# Mutating an antibody Fv against a Methylobacterium DUF465 protein

The target is a DUF465 domain-containing protein from an unclassified Methylobacterium.

Target sequence: MTPAGGDGDADFLALHERREDLERDLAFAQQRRQFGTDPGEVEKAGQDERALLAELDAVMTLIRGAEYQRMPGARRW

Starting Fv, numbered sequentially along each chain: VH: EVQLVESGGGLVQPGGSLRLSCAASGFTFFLSDMHWVRQAPGKGLEWVAGILPIVGEEYYADSVKGRFTISADTSKNTAYLQMNSLRAEDTAVYYCARMLPRRRSPDNYWGQGTLVTVSS VL: DIQMTQSPSSLSASVGDRVTITCRASQFNDLMDVAWYQQKPGKAPKLLIYGASNLASGVPSRFSGSGSGTDFTLTISSLQPEDFATYYCQQYYLYPFTFGQGTKVEIK

Every structure and binding effect described here is a computed prediction, and nothing has been measured.

## H:L52→D + H:R103→N

The predicted effect of H:L52→D + H:R103→N is negative. (H: and L: mark the binder's heavy and light chains; unprefixed residues belong to the target.) The mutations add an acid to CDR-H2 and remove a positive charge from CDR-H3. Neither design docks in a reliable position, so contacts cannot explain the difference. The starting Fv remains the template, the design that the next variant builds on.

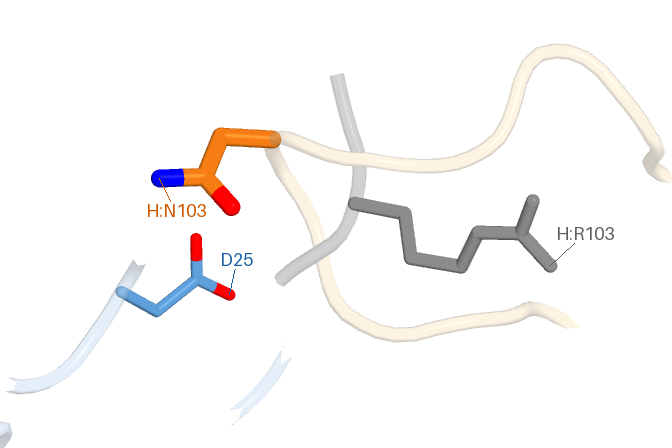
H:R103→N near target D25, with the old binder laid onto the new pose; old side chains are gray, new ones orange and target residues blue. In every panel, a dashed line is a polar contact in that particular model; the description keeps to bonds found in a majority of the models.

## L:N29→S + L:D30→I

With L:N29→S + L:D30→I in CDR-L1, predicted affinity increases, and the Fv settles into a credible pose. L:S29 only grazes E41, and L:I30 has no consistent partner. Removing an aspartate near an acidic target may help, but the two changes are not tested separately. Both enter the template.

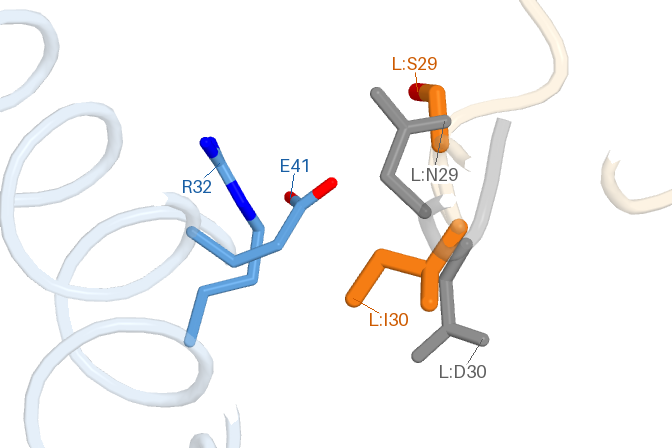
L:N29→S and L:D30→I, with target R32 and E41.

## H:I54→V + L:S29→L

H:I54→V + L:S29→L comes out far behind in the prediction. In the template, H:I54 of CDR-H2 nestles against M1, E55, A58, V59 and L62, a mostly nonpolar patch. Shortening it while enlarging the serine beside E41 leaves no dependable pose. Either change could be responsible, and neither is kept.

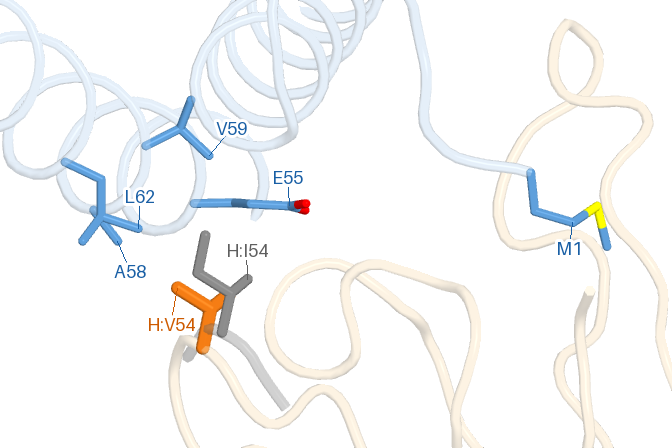
H:I54→V, with target M1, E55, A58, V59 and L62.

## H:I54→V

On its own, H:I54→V is expected to hurt badly, and the pose again becomes uncertain. Valine is just one methylene smaller than isoleucine, which suggests that this template depends on the longer side chain's reach into the nonpolar patch. Isoleucine stays.

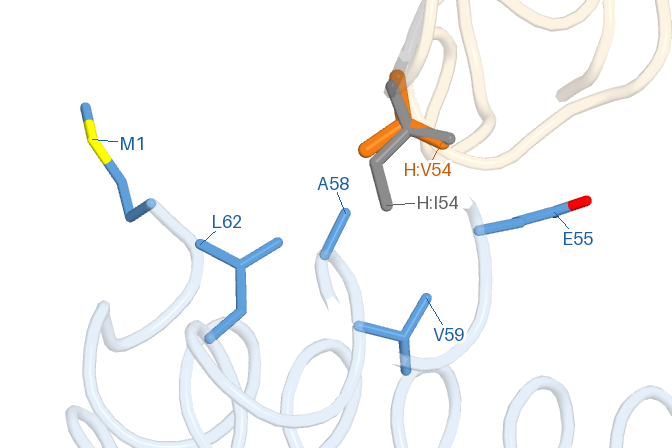
The single mutation H:I54→V, facing target M1, E55, A58, V59 and L62.

## H:T28→L + H:I54→V + L:L94→D

The combination H:T28→L + H:I54→V + L:L94→D comes out ahead in the prediction. In CDR-H1, H:L28 rests against D11 and A14, which threonine only brushed. In CDR-L3, L:D94 keeps leucine's contact with K44 and adds a salt bridge to it. H:V54, meanwhile, holds on to A58 alone.

Better anchoring elsewhere plausibly makes the valine affordable, although the credit cannot be divided between its companions. A mutation's cost in one background need not sink it in another. All three are carried forward.

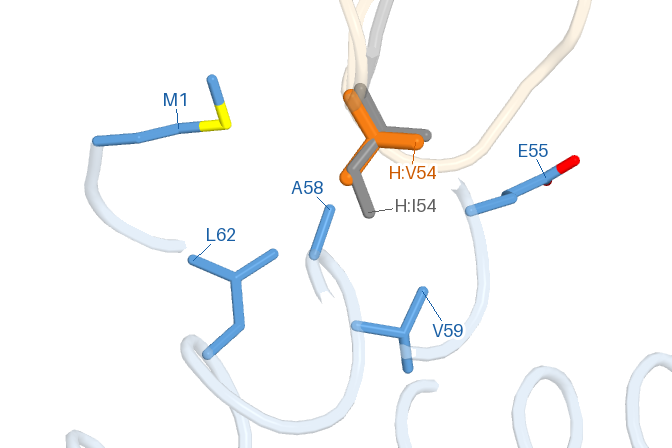
H:I54→V, shown with target M1, E55, A58, V59 and L62.

## H:L31→I + H:V54→A + H:L100→Y + L:L31→F

Predicted affinity decreases with H:L31→I + H:V54→A + H:L100→Y + L:L31→F. H:I31 keeps L15 and R18 and trades A14 for V59, while H:L28 picks up L15. Position H:100 has no regular target contact with either residue.

The likelier costs lie elsewhere. H:A54 hardly reaches A58, and L:F31 gives up leucine's packing against R32 for a glancing touch on E41. The template is unchanged.

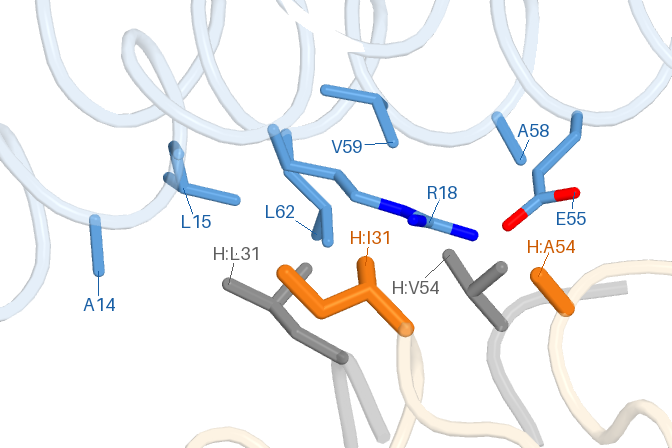
H:L31→I and H:V54→A among target A14, L15, R18, A58 and V59.

## H:L28→F + H:R103→Y + L:D94→V

H:L28→F + H:R103→Y + L:D94→V is predicted to be very harmful, and no trustworthy pose remains. Valine cannot form the aspartate's salt bridge to K44, and phenylalanine may fit poorly where leucine met D11 and A14. H:R103 had no stable contact to lose. These are possible explanations only, and the variant is dropped.

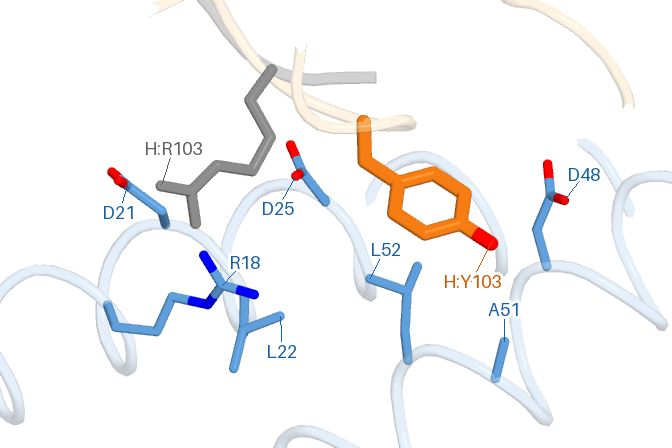
H:R103→Y, with target residues including R18, D21, D25 and D48.

## H:L31→I + H:P101→R + H:R102→S + H:R104→H

For H:L31→I + H:P101→R + H:R102→S + H:R104→H, the predicted effect is positive. The changes redistribute charge along CDR-H3. H:R104 sat close to the similarly charged R24, whereas the mostly neutral histidine lies against R24 and hydrogen bonds to D25. H:S102 also hydrogen bonds to D25, which arginine only skimmed. H:R101 forms a salt bridge to E55 where proline had no partner, though it comes near the positive R18.

H:I31 retains L15 and R18 but loses A14. Elsewhere, H:L28 gains L15, L:F28 gains E41, and H:D33 loses its salt bridge to R18. Better charge matching is a reasonable reading of the net gain, and all four mutations join the template.

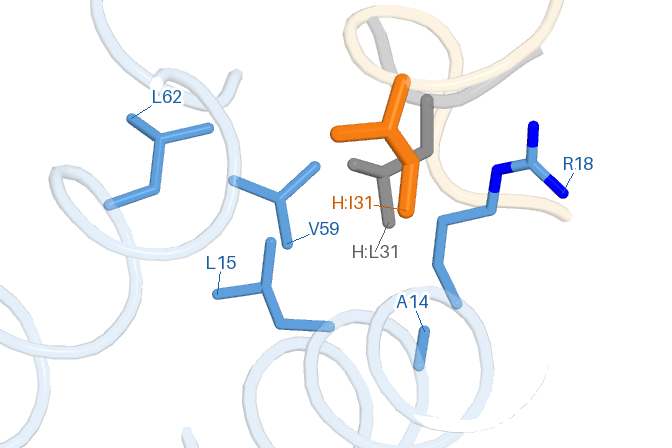
H:L31→I, with target A14, L15, R18, V59 and L62.

## L:L31→K + L:Y93→S + L:D94→T

Predicted affinity decreases sharply with L:L31→K + L:Y93→S + L:D94→T. L:Y93 lay along K44 and made a backbone hydrogen bond to it, while serine scarcely reaches that lysine. L:T94 still touches K44 but offers no opposite charge. L:K31 adds contact with target F28, yet brings a positive side chain beside R32.

H:R103 also loses target F28, and L:F28 loses E41. A looser hold around K44 is a likely contributor, and none of this is kept.

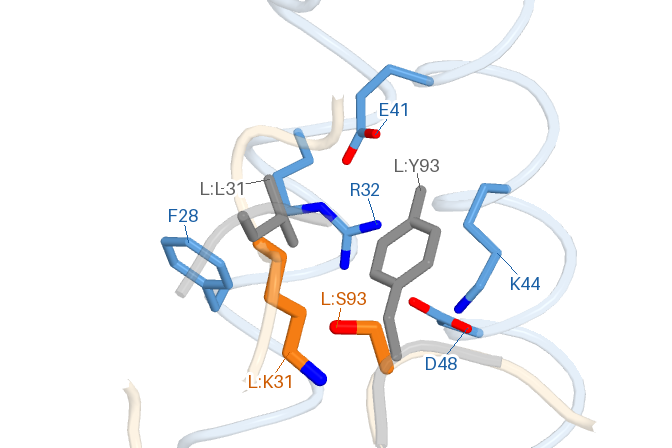
L:L31→K and L:Y93→S, with target F28, R32, E41 and K44.

## H:F30→I

H:F30→I is predicted to be helpful. Phenylalanine contacted P3 and L62, and isoleucine keeps only L62, but neighbouring H:I31 now reaches A14. The smaller side chain may let CDR-H1 sit more snugly on the target's helices. Here the gain belongs to a single mutation, which goes into the template.

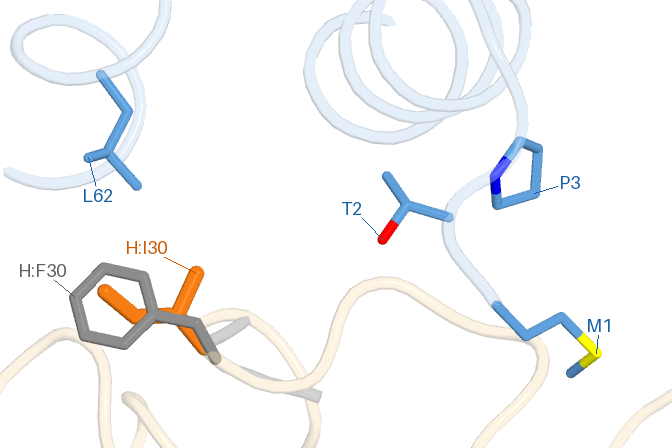
H:F30→I, with target M1, T2, P3 and L62.

## H:M99→G + L:L31→Y

H:M99→G + L:L31→Y is predicted to be harmless, with no clear benefit. L:Y31 preserves leucine's packing on target F28 and R32 and adds a hydrogen bond to E41, while L:Y93 gains one to R32. Position H:99 has no lasting contact either way, but H:S102 loses its bond to D25. Gains and losses may cancel, and the template stands.

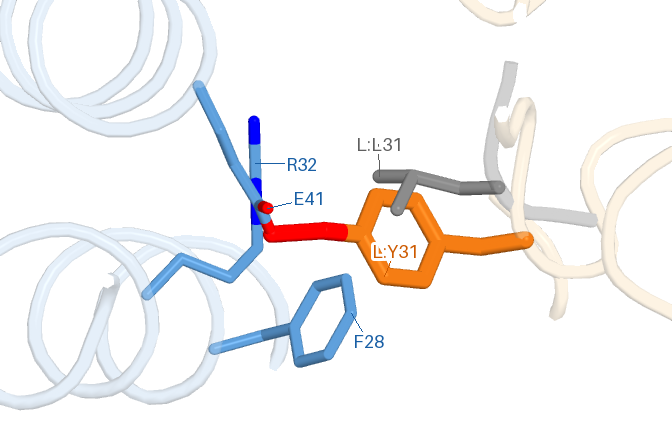
L:L31→Y beside target F28, R32 and E41.

## H:L28→D + H:I30→L + L:D94→E

The predicted effect of H:L28→D + H:I30→L + L:D94→E is strongly negative, and the pose is no longer reliable. Aspartate replaces a leucine that covered D11, A14 and L15, which would put an acid beside another acid and a nonpolar surface. That seems the likeliest problem, though the subtler changes facing L62 and K44 cannot be cleared. All three are discarded.

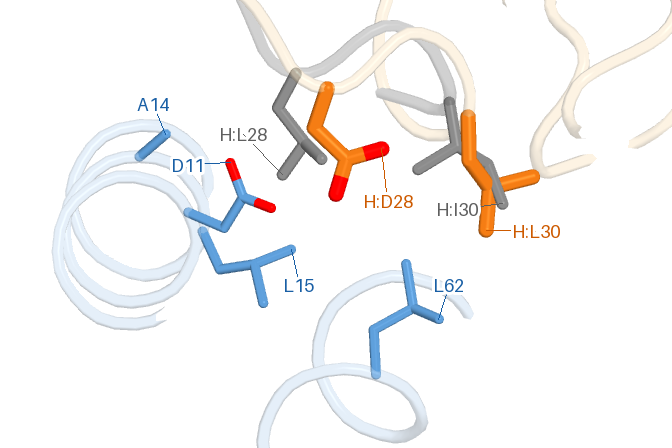
H:L28→D and H:I30→L, with the variant laid onto the earlier design's pose near target D11, A14, L15 and L62.

## H:I30→W + H:L52→Q + H:R101→D

H:I30→W + H:L52→Q + H:R101→D is expected to hurt considerably. Despite its bulk, tryptophan fails to keep isoleucine's contact with L62. Reversing the charge at H:101 removes the repulsion from R18, but also the packing against it and the salt bridge to E55.

H:Q52 hydrogen bonds to E55 where leucine simply leaned on it, and H:V54 now touches E55 too. These additions apparently fall short of compensating, so the template is retained.

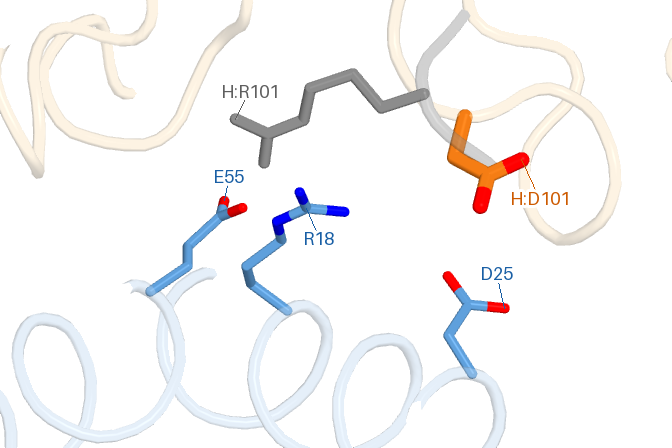
H:R101→D, with target R18, D25 and E55.

## H:L28→R + H:S105→G + L:D94→Q

With H:L28→R + H:S105→G + L:D94→Q, the design falls well behind in the prediction. Arginine might seem a natural partner for D11, but it only packs there, without a salt bridge, and abandons A14 and L15. L:Q94 stays against K44 without a complementary charge, and H:G105 loses a faint contact with D21.

H:D33 recovers its salt bridge to R18, seemingly too little to offset the lost nonpolar packing. The variant is set aside.

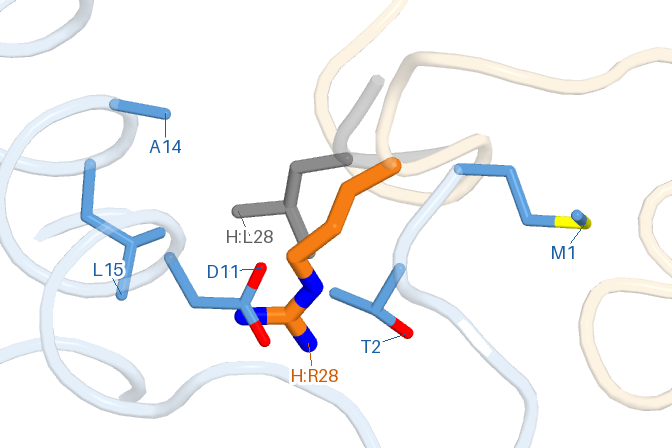
H:L28→R, with target M1, T2, D11, A14 and L15.

## H:P53→V + L:M32→Y + L:F97→Y

H:P53→V + L:M32→Y + L:F97→Y is expected to help. None of these positions, in CDR-H2, CDR-L1 and CDR-L3 respectively, touches the target consistently before or after, so direct contacts do not explain the gain.

An effect on loop shape is possible: H:R101 moves away from R18, and H:S102 loses its hydrogen bond to D25. All three mutations are adopted.

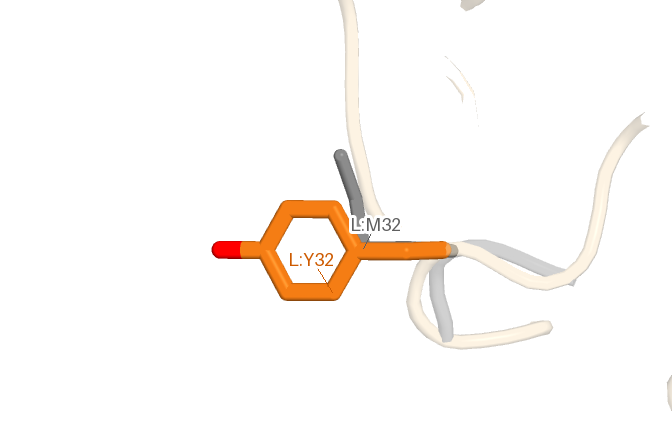
L:M32→Y, with no target residue close enough to be drawn.

## H:V55→I

Predicted affinity barely changes with H:V55→I. Both side chains lie against A54 and E55, so the extra carbon in CDR-H2 appears to fit without finding anything new. The template keeps valine.

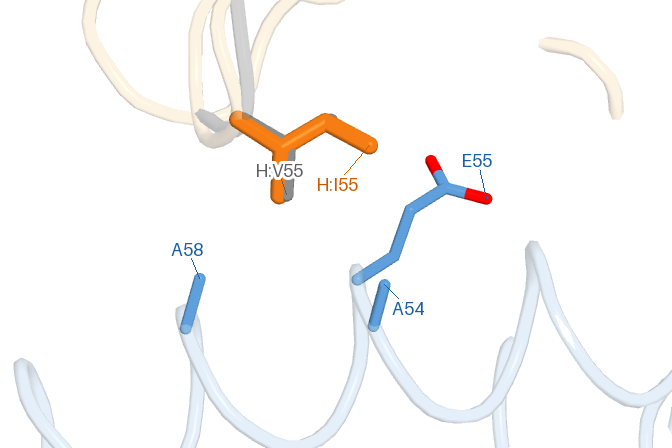
H:V55→I beside target A54, E55 and A58.

## H:L28→S + H:I31→F + H:R101→K

H:L28→S + H:I31→F + H:R101→K has a large negative predicted effect. Serine loses leucine's hold on D11, A14 and L15. H:F31 keeps L15 and R18 and extends to V59 and L62, but it loses A14, and H:I30 comes off L62.

In this template, H:R101 forms a salt bridge with D48 while sitting near K44. Lysine loses the bridge and keeps that unfavourable neighbour. Any of these losses could matter, and the variant is not kept.

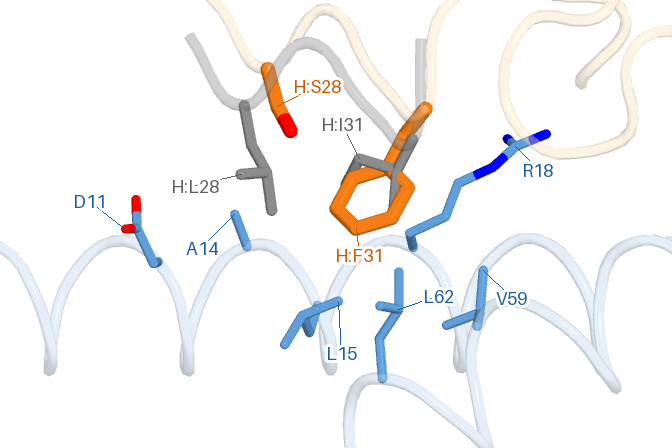
H:I31→F and H:L28→S, with target D11, A14, L15, R18, V59 and L62.

## The resulting design and what the target favors

The best design overall is the template produced by H:P53→V + L:M32→Y + L:F97→Y. It comes out far ahead of the starting Fv in the prediction, with a confidently modelled interface.

Final sequence: VH: EVQLVESGGGLVQPGGSLRLSCAASGFLFIISDMHWVRQAPGKGLEWVAGILVVVGEEYYADSVKGRFTISADTSKNTAYLQMNSLRAEDTAVYYCARMLRSRHSPDNYWGQGTLVTVSS VL: DIQMTQSPSSLSASVGDRVTITCRASQFSILYDVAWYQQKPGKAPKLLIYGASNLASGVPSRFSGSGSGTDFTLTISSLQPEDFATYYCQQYYDYPYTFGQGTKVEIK

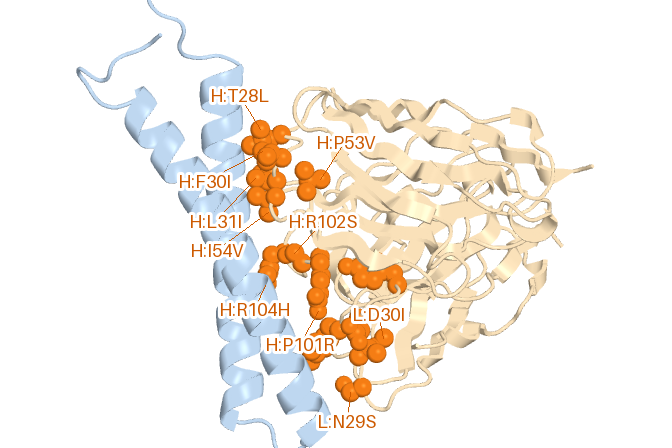
The whole final complex, with the target pale blue, the binder pale orange and side chains that differ from the start as orange spheres.

The predictions favor medium-sized aliphatic side chains in CDR-H1: H:L28 on D11, A14 and L15, H:I30 on L62, and H:I31 on A14, L15 and R18. CDR-H2 extends this packing, with H:V54 on A58 and valine or isoleucine at H:55 on A54 and E55.

Around that surface, they favor matched charges. H:D33 pairs with R18, H:R101 with D48 and L:D94 with K44, although these bridges vary between templates and the first two also sit near like charges. Large flat or long side chains supply further packing: L:Y93 on K44, H:H104 on R24, H:R103 on target F28, and L:L31 on F28 and R32, where tyrosine also appears tolerated.

The predictions argue against shrinking H:54 without support elsewhere, and against aromatic bulk at H:30. Every variant that replaced H:L28, H:R101, L:Y93 or L:D94 also fell far behind, but always alongside other mutations, so the case for keeping each one is suggestive rather than isolated.